# Mutating a helical minibinder against a pentapeptide repeat protein

The target was a pentapeptide repeat-containing protein from Cyanophyceae: MDESQILAAYEAGERDFSKLELSNANFRGQNFTGASFTGADLRRADFSGATLIEVNFQEANLSEANFRSAVIRDADFSSCELSWANITWANGTGSRFVRAQMQVANFSGANLIDTDFSYSSLRGANLRGTNLRGAKFAGLRTIQDADFSGVKNLDEKTRTYLFAIAEGMHPFTKNVTKETLYQSKGS

The starting binder had 63 residues: MTLQEILDSAKHLFEYFIKEAKKVKKVKDPEKKKRMKAFLINFAIHAVKFLINKYLDYLESKQ

Folding the sequences together gives this model.
């Protein structure tokens, strides 16, 4: 199915787009609230500005996908490939990234309230300026080279845990990961 | 971005790539090694795209 067929099917009430080959698809600004893209190939798909509330992306390949300024509230990215994805300025409240591979993903400026990153890889991820209130980080595989500069509302227990496992330096911002977890105003 | 800043970024990204590639040499688990290689290939592709775009922007600023 191509982009126009997907859009027409969604408007007709279809919600199951699992396992489709949709690499490079242009879904900019579209609304797929409640849809399932489970196991889909969405490499380099453009979802910038899209409304994706409660979308199921489980096991999808979203490498290099663009979610800039998208609304991904309560979306499920569990077990996704999200390496190099752009999630900047997204509203990700309540979203799940459980067991996701998010190497070098860019979350800068995103709202990540109540997001679940448990058992995921954030190697080289950019989390600058994100809101992490209630975010879960249990059992992380790694945060090596991640950048947490300016994160908001990160509770003390979680910050201590992340600091203990932090190592390396972000390849693009050049910030040392452990240093990005210091409270700059608490010196 | 000045030409010198682009060159400094290229050096830093290349040094990062070499350091991470050396870690892959030490990995014995074939599935982990495969994932690490895939990461490095994608990193290299994006690093080159980043540098090319910065250089094209530099050229446009000089024309």
């Amino acid at each position: 199915m191509d982009e126009s067929q997907i859009l027409a099917a969604y408007e007709a009430g279809e919600r199951d787009f699992s396992k489709l080959e949709l690499s490079n698809a242009n879904f900019r600004g579209q609304n797929f609230t409640g849809a399932s893209f489970t196991g889909a190939d969405l490499r380099r798909a453009d979802f910038s500005g899209a409304t994706l509330i409660e979308v199921n992306f489980q096991e999808a390949n979203l490498s290099e996908a663009n979610f800039r300024s998208a609304v991904i509230r309560d979306a499920d990215f569990s077990s996704c490939e999200l390496s190099w994805a752009n999630i900047t300025w997204a509203n990700g409240t309540g979203s799940r990234f459980v067991r996701a591979q998010m190497q070098v993903a860019n979350f800068s400026g995103a709202n990540l309230i109540d997001t679940d990153f448990s058992y995921s890889s954030l190697r080289g991820a950019n989390l600058r300026g994100t809101n992490l209130r209630g975010a879960k980080f249990a059992g992380l595989r790694t945060i090596q080279d991640a950048d947490f500069s300016g994160v908001k509302n990160l509770d003390e227990k979680t910050r201590t845990y992340l600091f203990a496992i932090a190592e390396g330096m972000h390849p693009f911002t050049k910030n040392v990961t452990k240093e990005t977890l210091y409270q700059s105003k608490g010196s | 971005m000045t030409l010198q800043e682009i060159l400094d970024s290229a050096k830093h990204l290349f040094e990062y790539f070499i350091k991470e590639a050396k870690k892959v040499k030490k990995v014995k688990d074939p599935e982990k090694k495969k994932r690490m290689k895939a990461f490095l290939i994608n990193f290299a592709i994006h690093a080159v795209k980043f540098l090319i775009n910065k250089y094209l922007d530099y050229l446009e600023s000089k024309q």

The site lay on the target's loops. It offered nonpolar surface at Trp84, Val104, Met169, Pro171 and Phe172, negative charge at Glu64 and Asp145, positive charge at Arg44, Arg123 and Lys174, and polar groups at Ser63, Ser83, Gln103 and Gln144.

All structures and effects on binding here were computed, and none was measured. Each mutant was made from, and compared with, the best design so far, called the parent. Mutations were always on the binder.

## Lys49→Arg

Lys49, on helix 2, had no assignable partners because the starting binder could not be placed reliably on the target. The mutation was predicted to enhance affinity greatly, and this mutant became the parent.

Arg49 lay against target Glu64 and formed a salt bridge with it, despite the like charge of target Arg44 nearby. Arginine's broad, flat guanidinium group probably combined pairing and packing better than lysine's amine could.

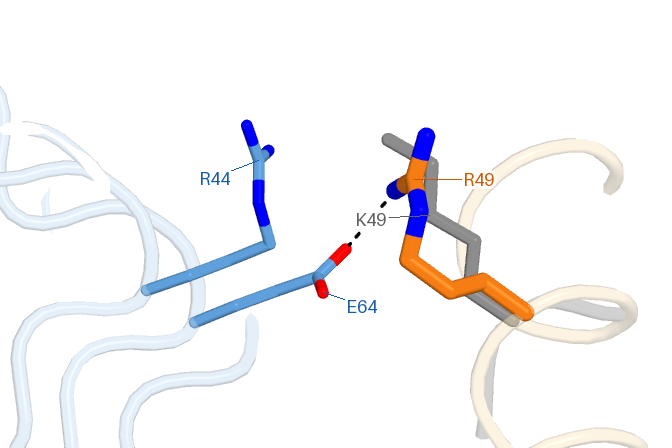
Lys49→Arg with the old binder laid onto the new pose, showing the old side chain in gray, the new in orange, and target Arg44 and Glu64 in blue. Throughout, dashed lines are the polar contacts of just the one model drawn; the discussion ignores those that don't recur across predictions.

## Glu15→Gln and Arg49→Lys

Glu15, on helix 1, formed a salt bridge with target Lys174, while Arg49 held target Glu64. These mutations were expected to weaken the complex severely, so the parent stayed.

Neither new residue kept a stable contact, and the binder shifted. It gained some packing through Phe39 and Phe43, but lost contacts from Ser9 and His12 to target Phe172 and from Tyr16 to target Asp145. Removing both salt bridges may have unseated it.

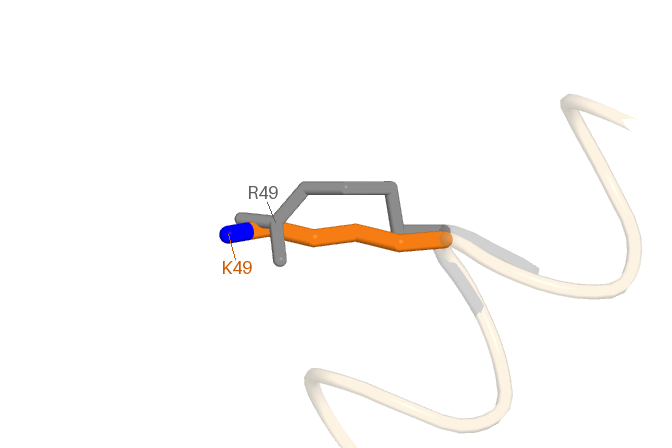
Arg49→Lys with the old binder laid onto the new pose and no target residue near enough to draw.

## His12→Asn and Lys19→Arg

On helix 1, His12 hydrogen-bonded to the backbone of target Phe172 and rested on target Lys174, while Lys19 only grazed target Met169. Predicted recognition of the target improved, and both mutations were kept.

Asn12 made the same contacts as histidine, and Arg19 still only brushed Met169. The contacts did not explain the gain, and neither mutation could be credited alone.

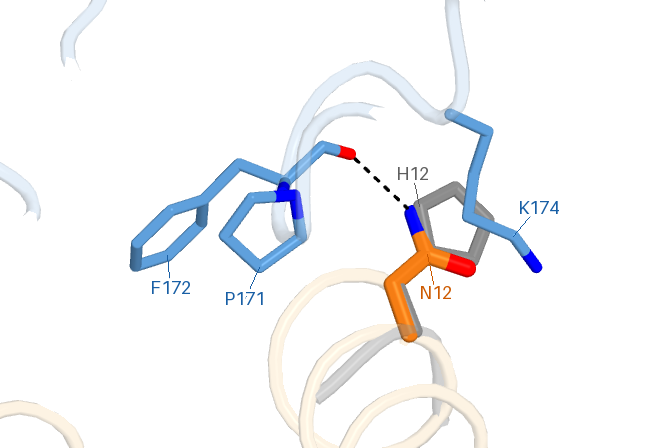
His12→Asn beside target Pro171, Phe172 and Lys174.

## Met36→Glu and His46→Lys

On helix 2, Met36 had no lasting partner, while His46 packed against target Glu64 and Trp84 and hydrogen-bonded to Glu64. Modelled binding went up, and this mutant became the parent.

Glu36 gained a salt bridge to target Arg123. Lys46 kept the packing without the hydrogen bond. The new ion pair may have helped, as may a positive charge near Glu64, but their shares were not separated.

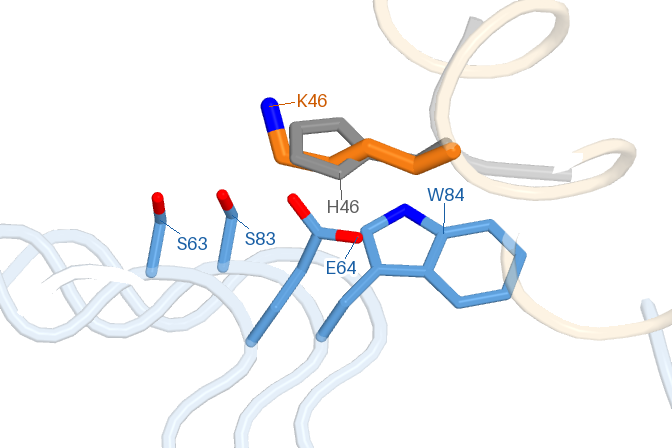
His46→Lys among target Ser63, Glu64, Ser83 and Trp84.

## Tyr16→Ala and Phe50→Tyr

Tyr16, on helix 1, hydrogen-bonded to target Asp145 and leaned on both Asp145 and Pro171. Phe50, on helix 2, sat against target Trp84 and Phe172. The computed outcome was strongly negative for binding, and the pair was dropped.

Ala16 reached only Pro171, whereas Tyr50 kept both aromatic partners. Binder Arg19 also lost a hydrogen bond to the backbone of target Met169, present in the parent by this stage. Losing Asp145 seemed the likelier cause, though the added hydroxyl at position 50 could also have mattered.

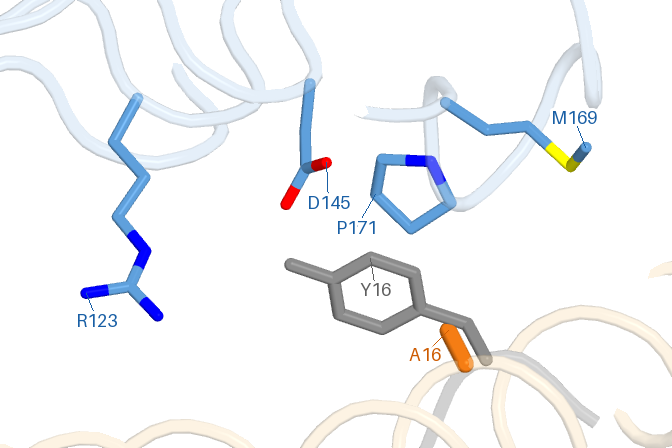
Tyr16→Ala with target Arg123, Asp145, Met169 and Pro171.

## Asn12→Leu and Arg49→Lys

Asn12 bonded to the backbone of target Phe172, and Arg49 both paired and packed with target Glu64. All told, this mutant was predicted to bind far more weakly, and it was discarded.

Leu12 still touched target Lys174, but its side chain could not hydrogen-bond. Lys49 retained the salt bridge without the packing. Elsewhere, binder Ser9 left Phe172 and binder Lys46 gained a hydrogen bond to target Ser83. Either mutation could have driven the decline.

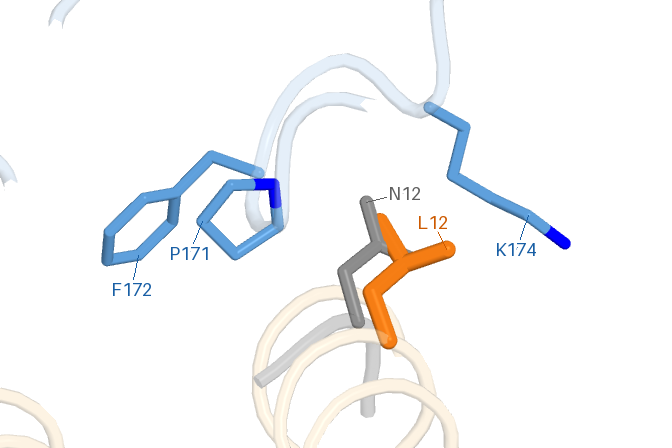
Asn12→Leu near target Pro171, Phe172 and Lys174.

## Glu15→Asp and Glu36→Tyr

These glutamates formed salt bridges with target Lys174 and Arg123, respectively. The double change was computed to reduce affinity and was not kept.

Asp15 still paired with Lys174 despite its shorter reach, while Tyr36 found no consistent partner. That suggested the missing Arg123 bridge was the main cost.

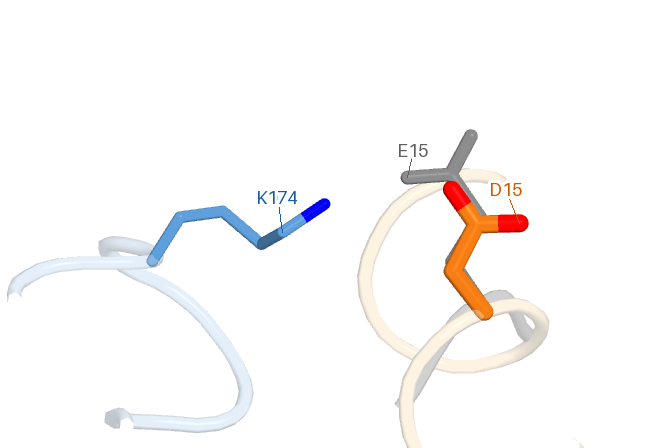
Glu15→Asp next to target Lys174.

## Arg49→Asp

Arg49 engaged target Glu64 while sitting close to target Arg44. Reversing its charge was expected to weaken the complex greatly, so arginine stayed.

Asp49 put a negative charge beside Glu64, probably turning attraction into repulsion. Binder Lys46 again picked up target Ser83, which evidently did not compensate.

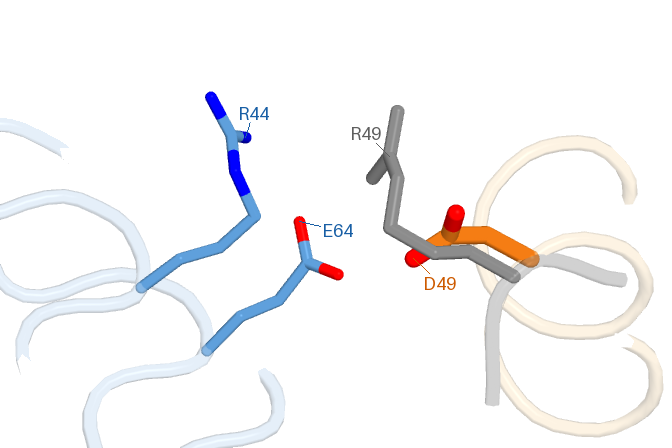
Arg49→Asp with target Arg44 and Glu64.

## Asn12→Lys and Phe50→Leu

Asn12 held the backbone of target Phe172, and Phe50 spanned target Trp84 and Phe172. Modelled recognition was much poorer than in the parent, which was retained.

Lys12 touched target Lys174 but lacked the backbone bond, and Leu50 reached only Phe172. Binder Ser9 and Ala47 lost their packing, although binder Lys46 gained hydrogen bonds to target Ser63 and Ser83. Both the missing backbone bond and thinner coverage of Trp84 plausibly contributed.

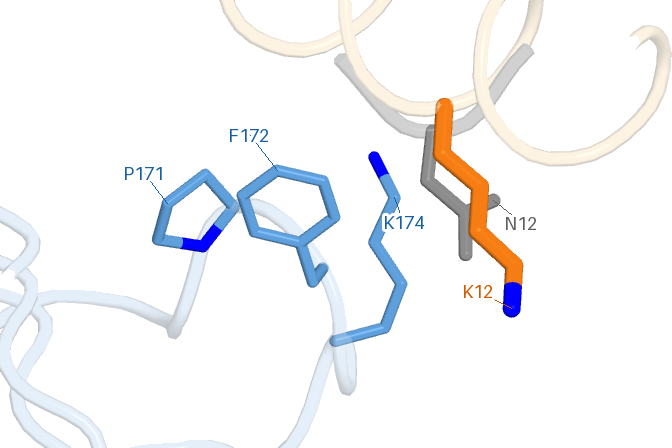
Asn12→Lys alongside target Pro171, Phe172 and Lys174.

## Phe39→Tyr

Phe39, on helix 2, rested against target Gln103 and Arg123. Predicted binding was about flat, and the parent stood.

Tyr39 kept both partners, while binder Arg19 lost its bond to target Met169. The ring apparently did the work here, with no net benefit from the hydroxyl.

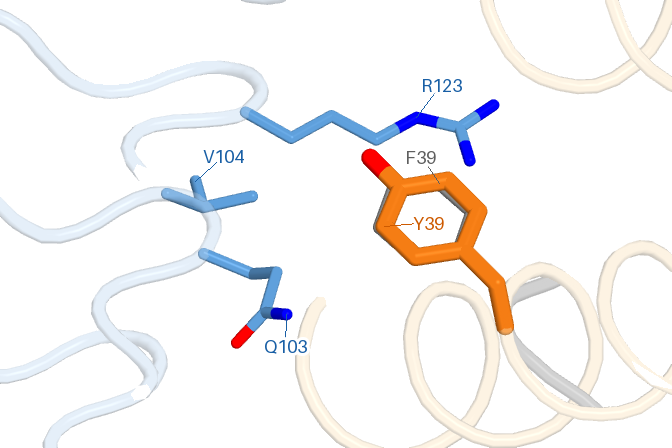
Phe39→Tyr beside target Gln103, Val104 and Arg123.

## Asn12→Asp and Ala47→Met

Asn12 contacted target Phe172 and Lys174, and Ala47, on helix 2, touched target Trp84. The computed effect on binding was negative, and neither mutation was carried forward.

Asp12 traded the Phe172 backbone bond for a salt bridge with Lys174, and Met47 stayed on Trp84. Binder Lys46 gained packing on target Ser83, but binder Ser9 left Phe172 and binder Arg19 lost its backbone bond. Aspartate lacks asparagine's hydrogen-bond donor, which may have mattered, as may methionine's bulk.

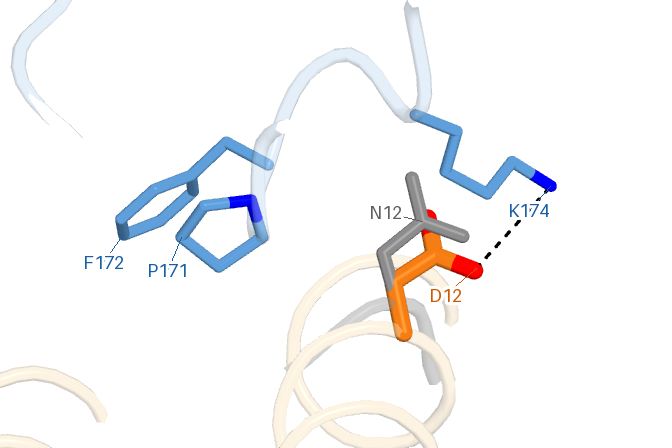
Asn12→Asp with target Pro171, Phe172 and Lys174.

## Leu13→Phe and Arg19→Lys

Leu13, on helix 1, nestled among target Trp84, Pro171 and Phe172. Arg19 lay on target Met169 and bonded to its backbone. Overall, the mutant was predicted to bind much more weakly and was set aside.

Phe13 kept only Phe172, Lys19 scarcely reached Met169, and binder Lys46 gained a bond to target Ser83. A poorer nonpolar fit, the lost backbone bond, or both could have been responsible.

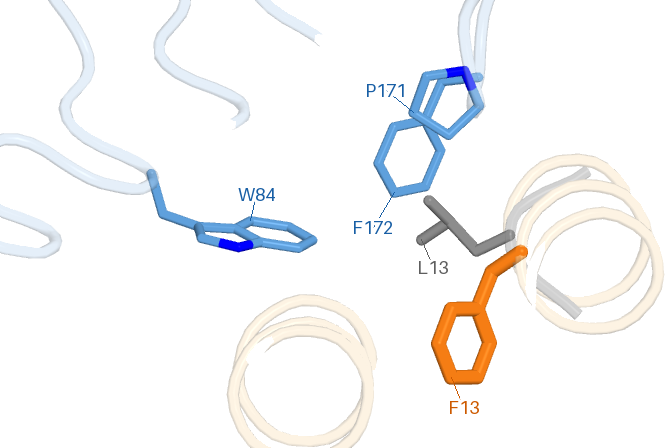
Leu13→Phe in the double mutant, with target Trp84, Pro171 and Phe172.

## Phe39→Ala

The Phe39 ring covered target Gln103 and Arg123. Trimming it to a methyl group was modelled as affinity-reducing, so phenylalanine remained.

Ala39 made no persistent contact. Together with the tolerated tyrosine, this suggested that the position needed enough bulk to reach those side chains.

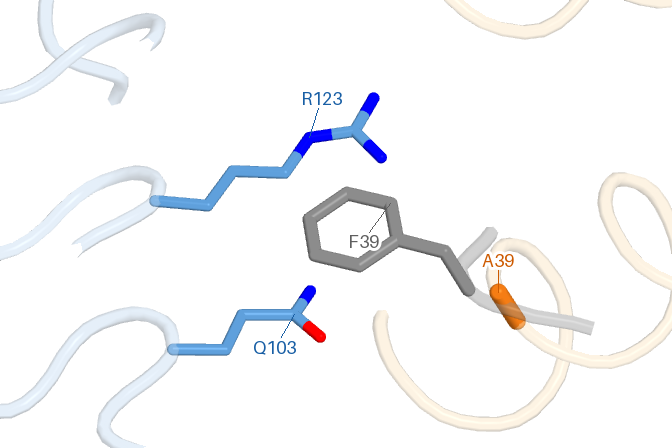
Phe39→Ala near target Gln103 and Arg123.

## Leu13→Phe

Leu13, in contact with target Trp84, Pro171 and Phe172, was now mutated alone. The change was expected to weaken the complex sharply and was not adopted.

Phe13 touched both aromatic residues but lost Pro171, and binder Lys46 again bonded to target Ser83. The rigid ring probably fitted this spot less well than branched leucine. This mutation was therefore enough for a large predicted loss without Arg19→Lys.

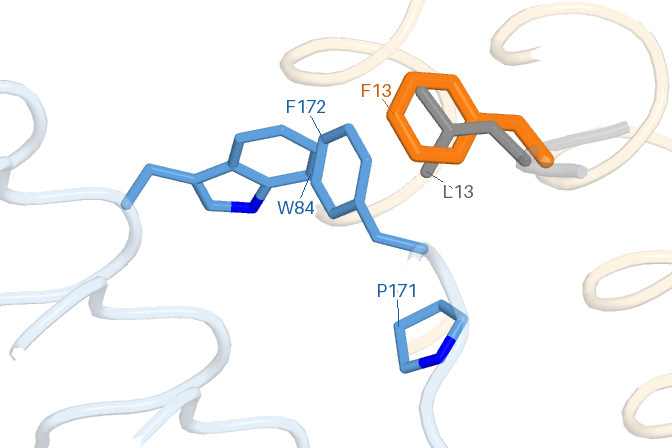
Leu13→Phe alone, with target Trp84, Pro171 and Phe172.

## Phe39→Leu and Phe50→Ile

Phe39 lay on target Gln103 and Arg123, and Phe50 on target Trp84 and Phe172. Predicted recognition was far poorer, and the parent was kept.

The mutant could not be positioned with confidence, so no new contacts could be read. Smaller aliphatic side chains may have left helix 2 too little packing surface, but neither mutation could be blamed alone.

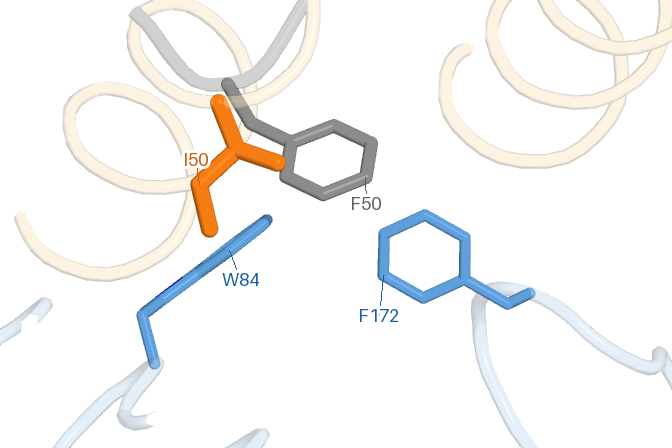
Phe50→Ile with the mutant laid onto the parent's pose, showing target Trp84 and Phe172.

## The best design and what the target wants

The best design carried His12→Asn, Lys19→Arg, Met36→Glu, His46→Lys and Lys49→Arg. It had a confidently modelled interface and was predicted to bind far better than the starting binder.

Its sequence was: MTLQEILDSAKNLFEYFIREAKKVKKVKDPEKKKREKAFLINFAIKAVRFLINKYLDYLESKQ

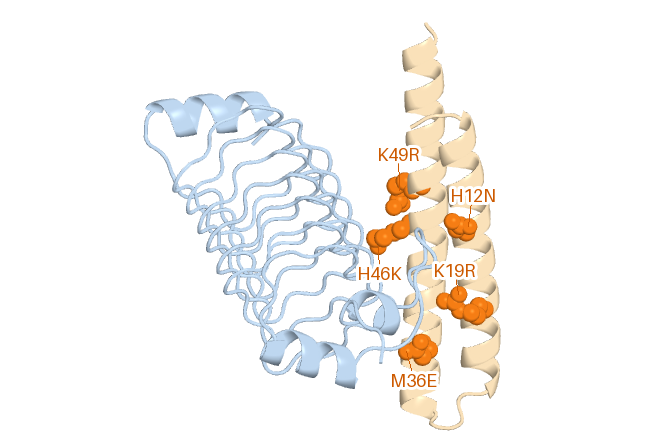
The whole final complex, with the target pale blue, the binder pale orange, and side chains that differ from the start as orange spheres.

The predictions favored a nonpolar center over target Trp84, Val104, Pro171 and Phe172, supplied by binder Leu13, Phe43, Ala47 and Phe50, though Phe43 was never varied. Leucine was clearly preferred to phenylalanine at binder position 13, while position 39 accepted either phenylalanine or tyrosine.

Around that center, they favored complementary charge: arginine at binder position 49 for target Glu64, with Lys46 alongside, and acids at 15 and 36 for target Lys174 and Arg123. They also favored hydrogen bonds from binder Asn12 to the target's Phe172 backbone and from binder Tyr16 to target Asp145. Only positions 13, 39 and 49 were tested singly, so the other preferences were less certain.

The predictions argued against an acid at 49, phenylalanine at 13 and alanine at 39. More tentatively, they disfavored replacing Phe50, truncating Tyr16, or giving up the backbone hydrogen bond at 12, even in exchange for a salt bridge.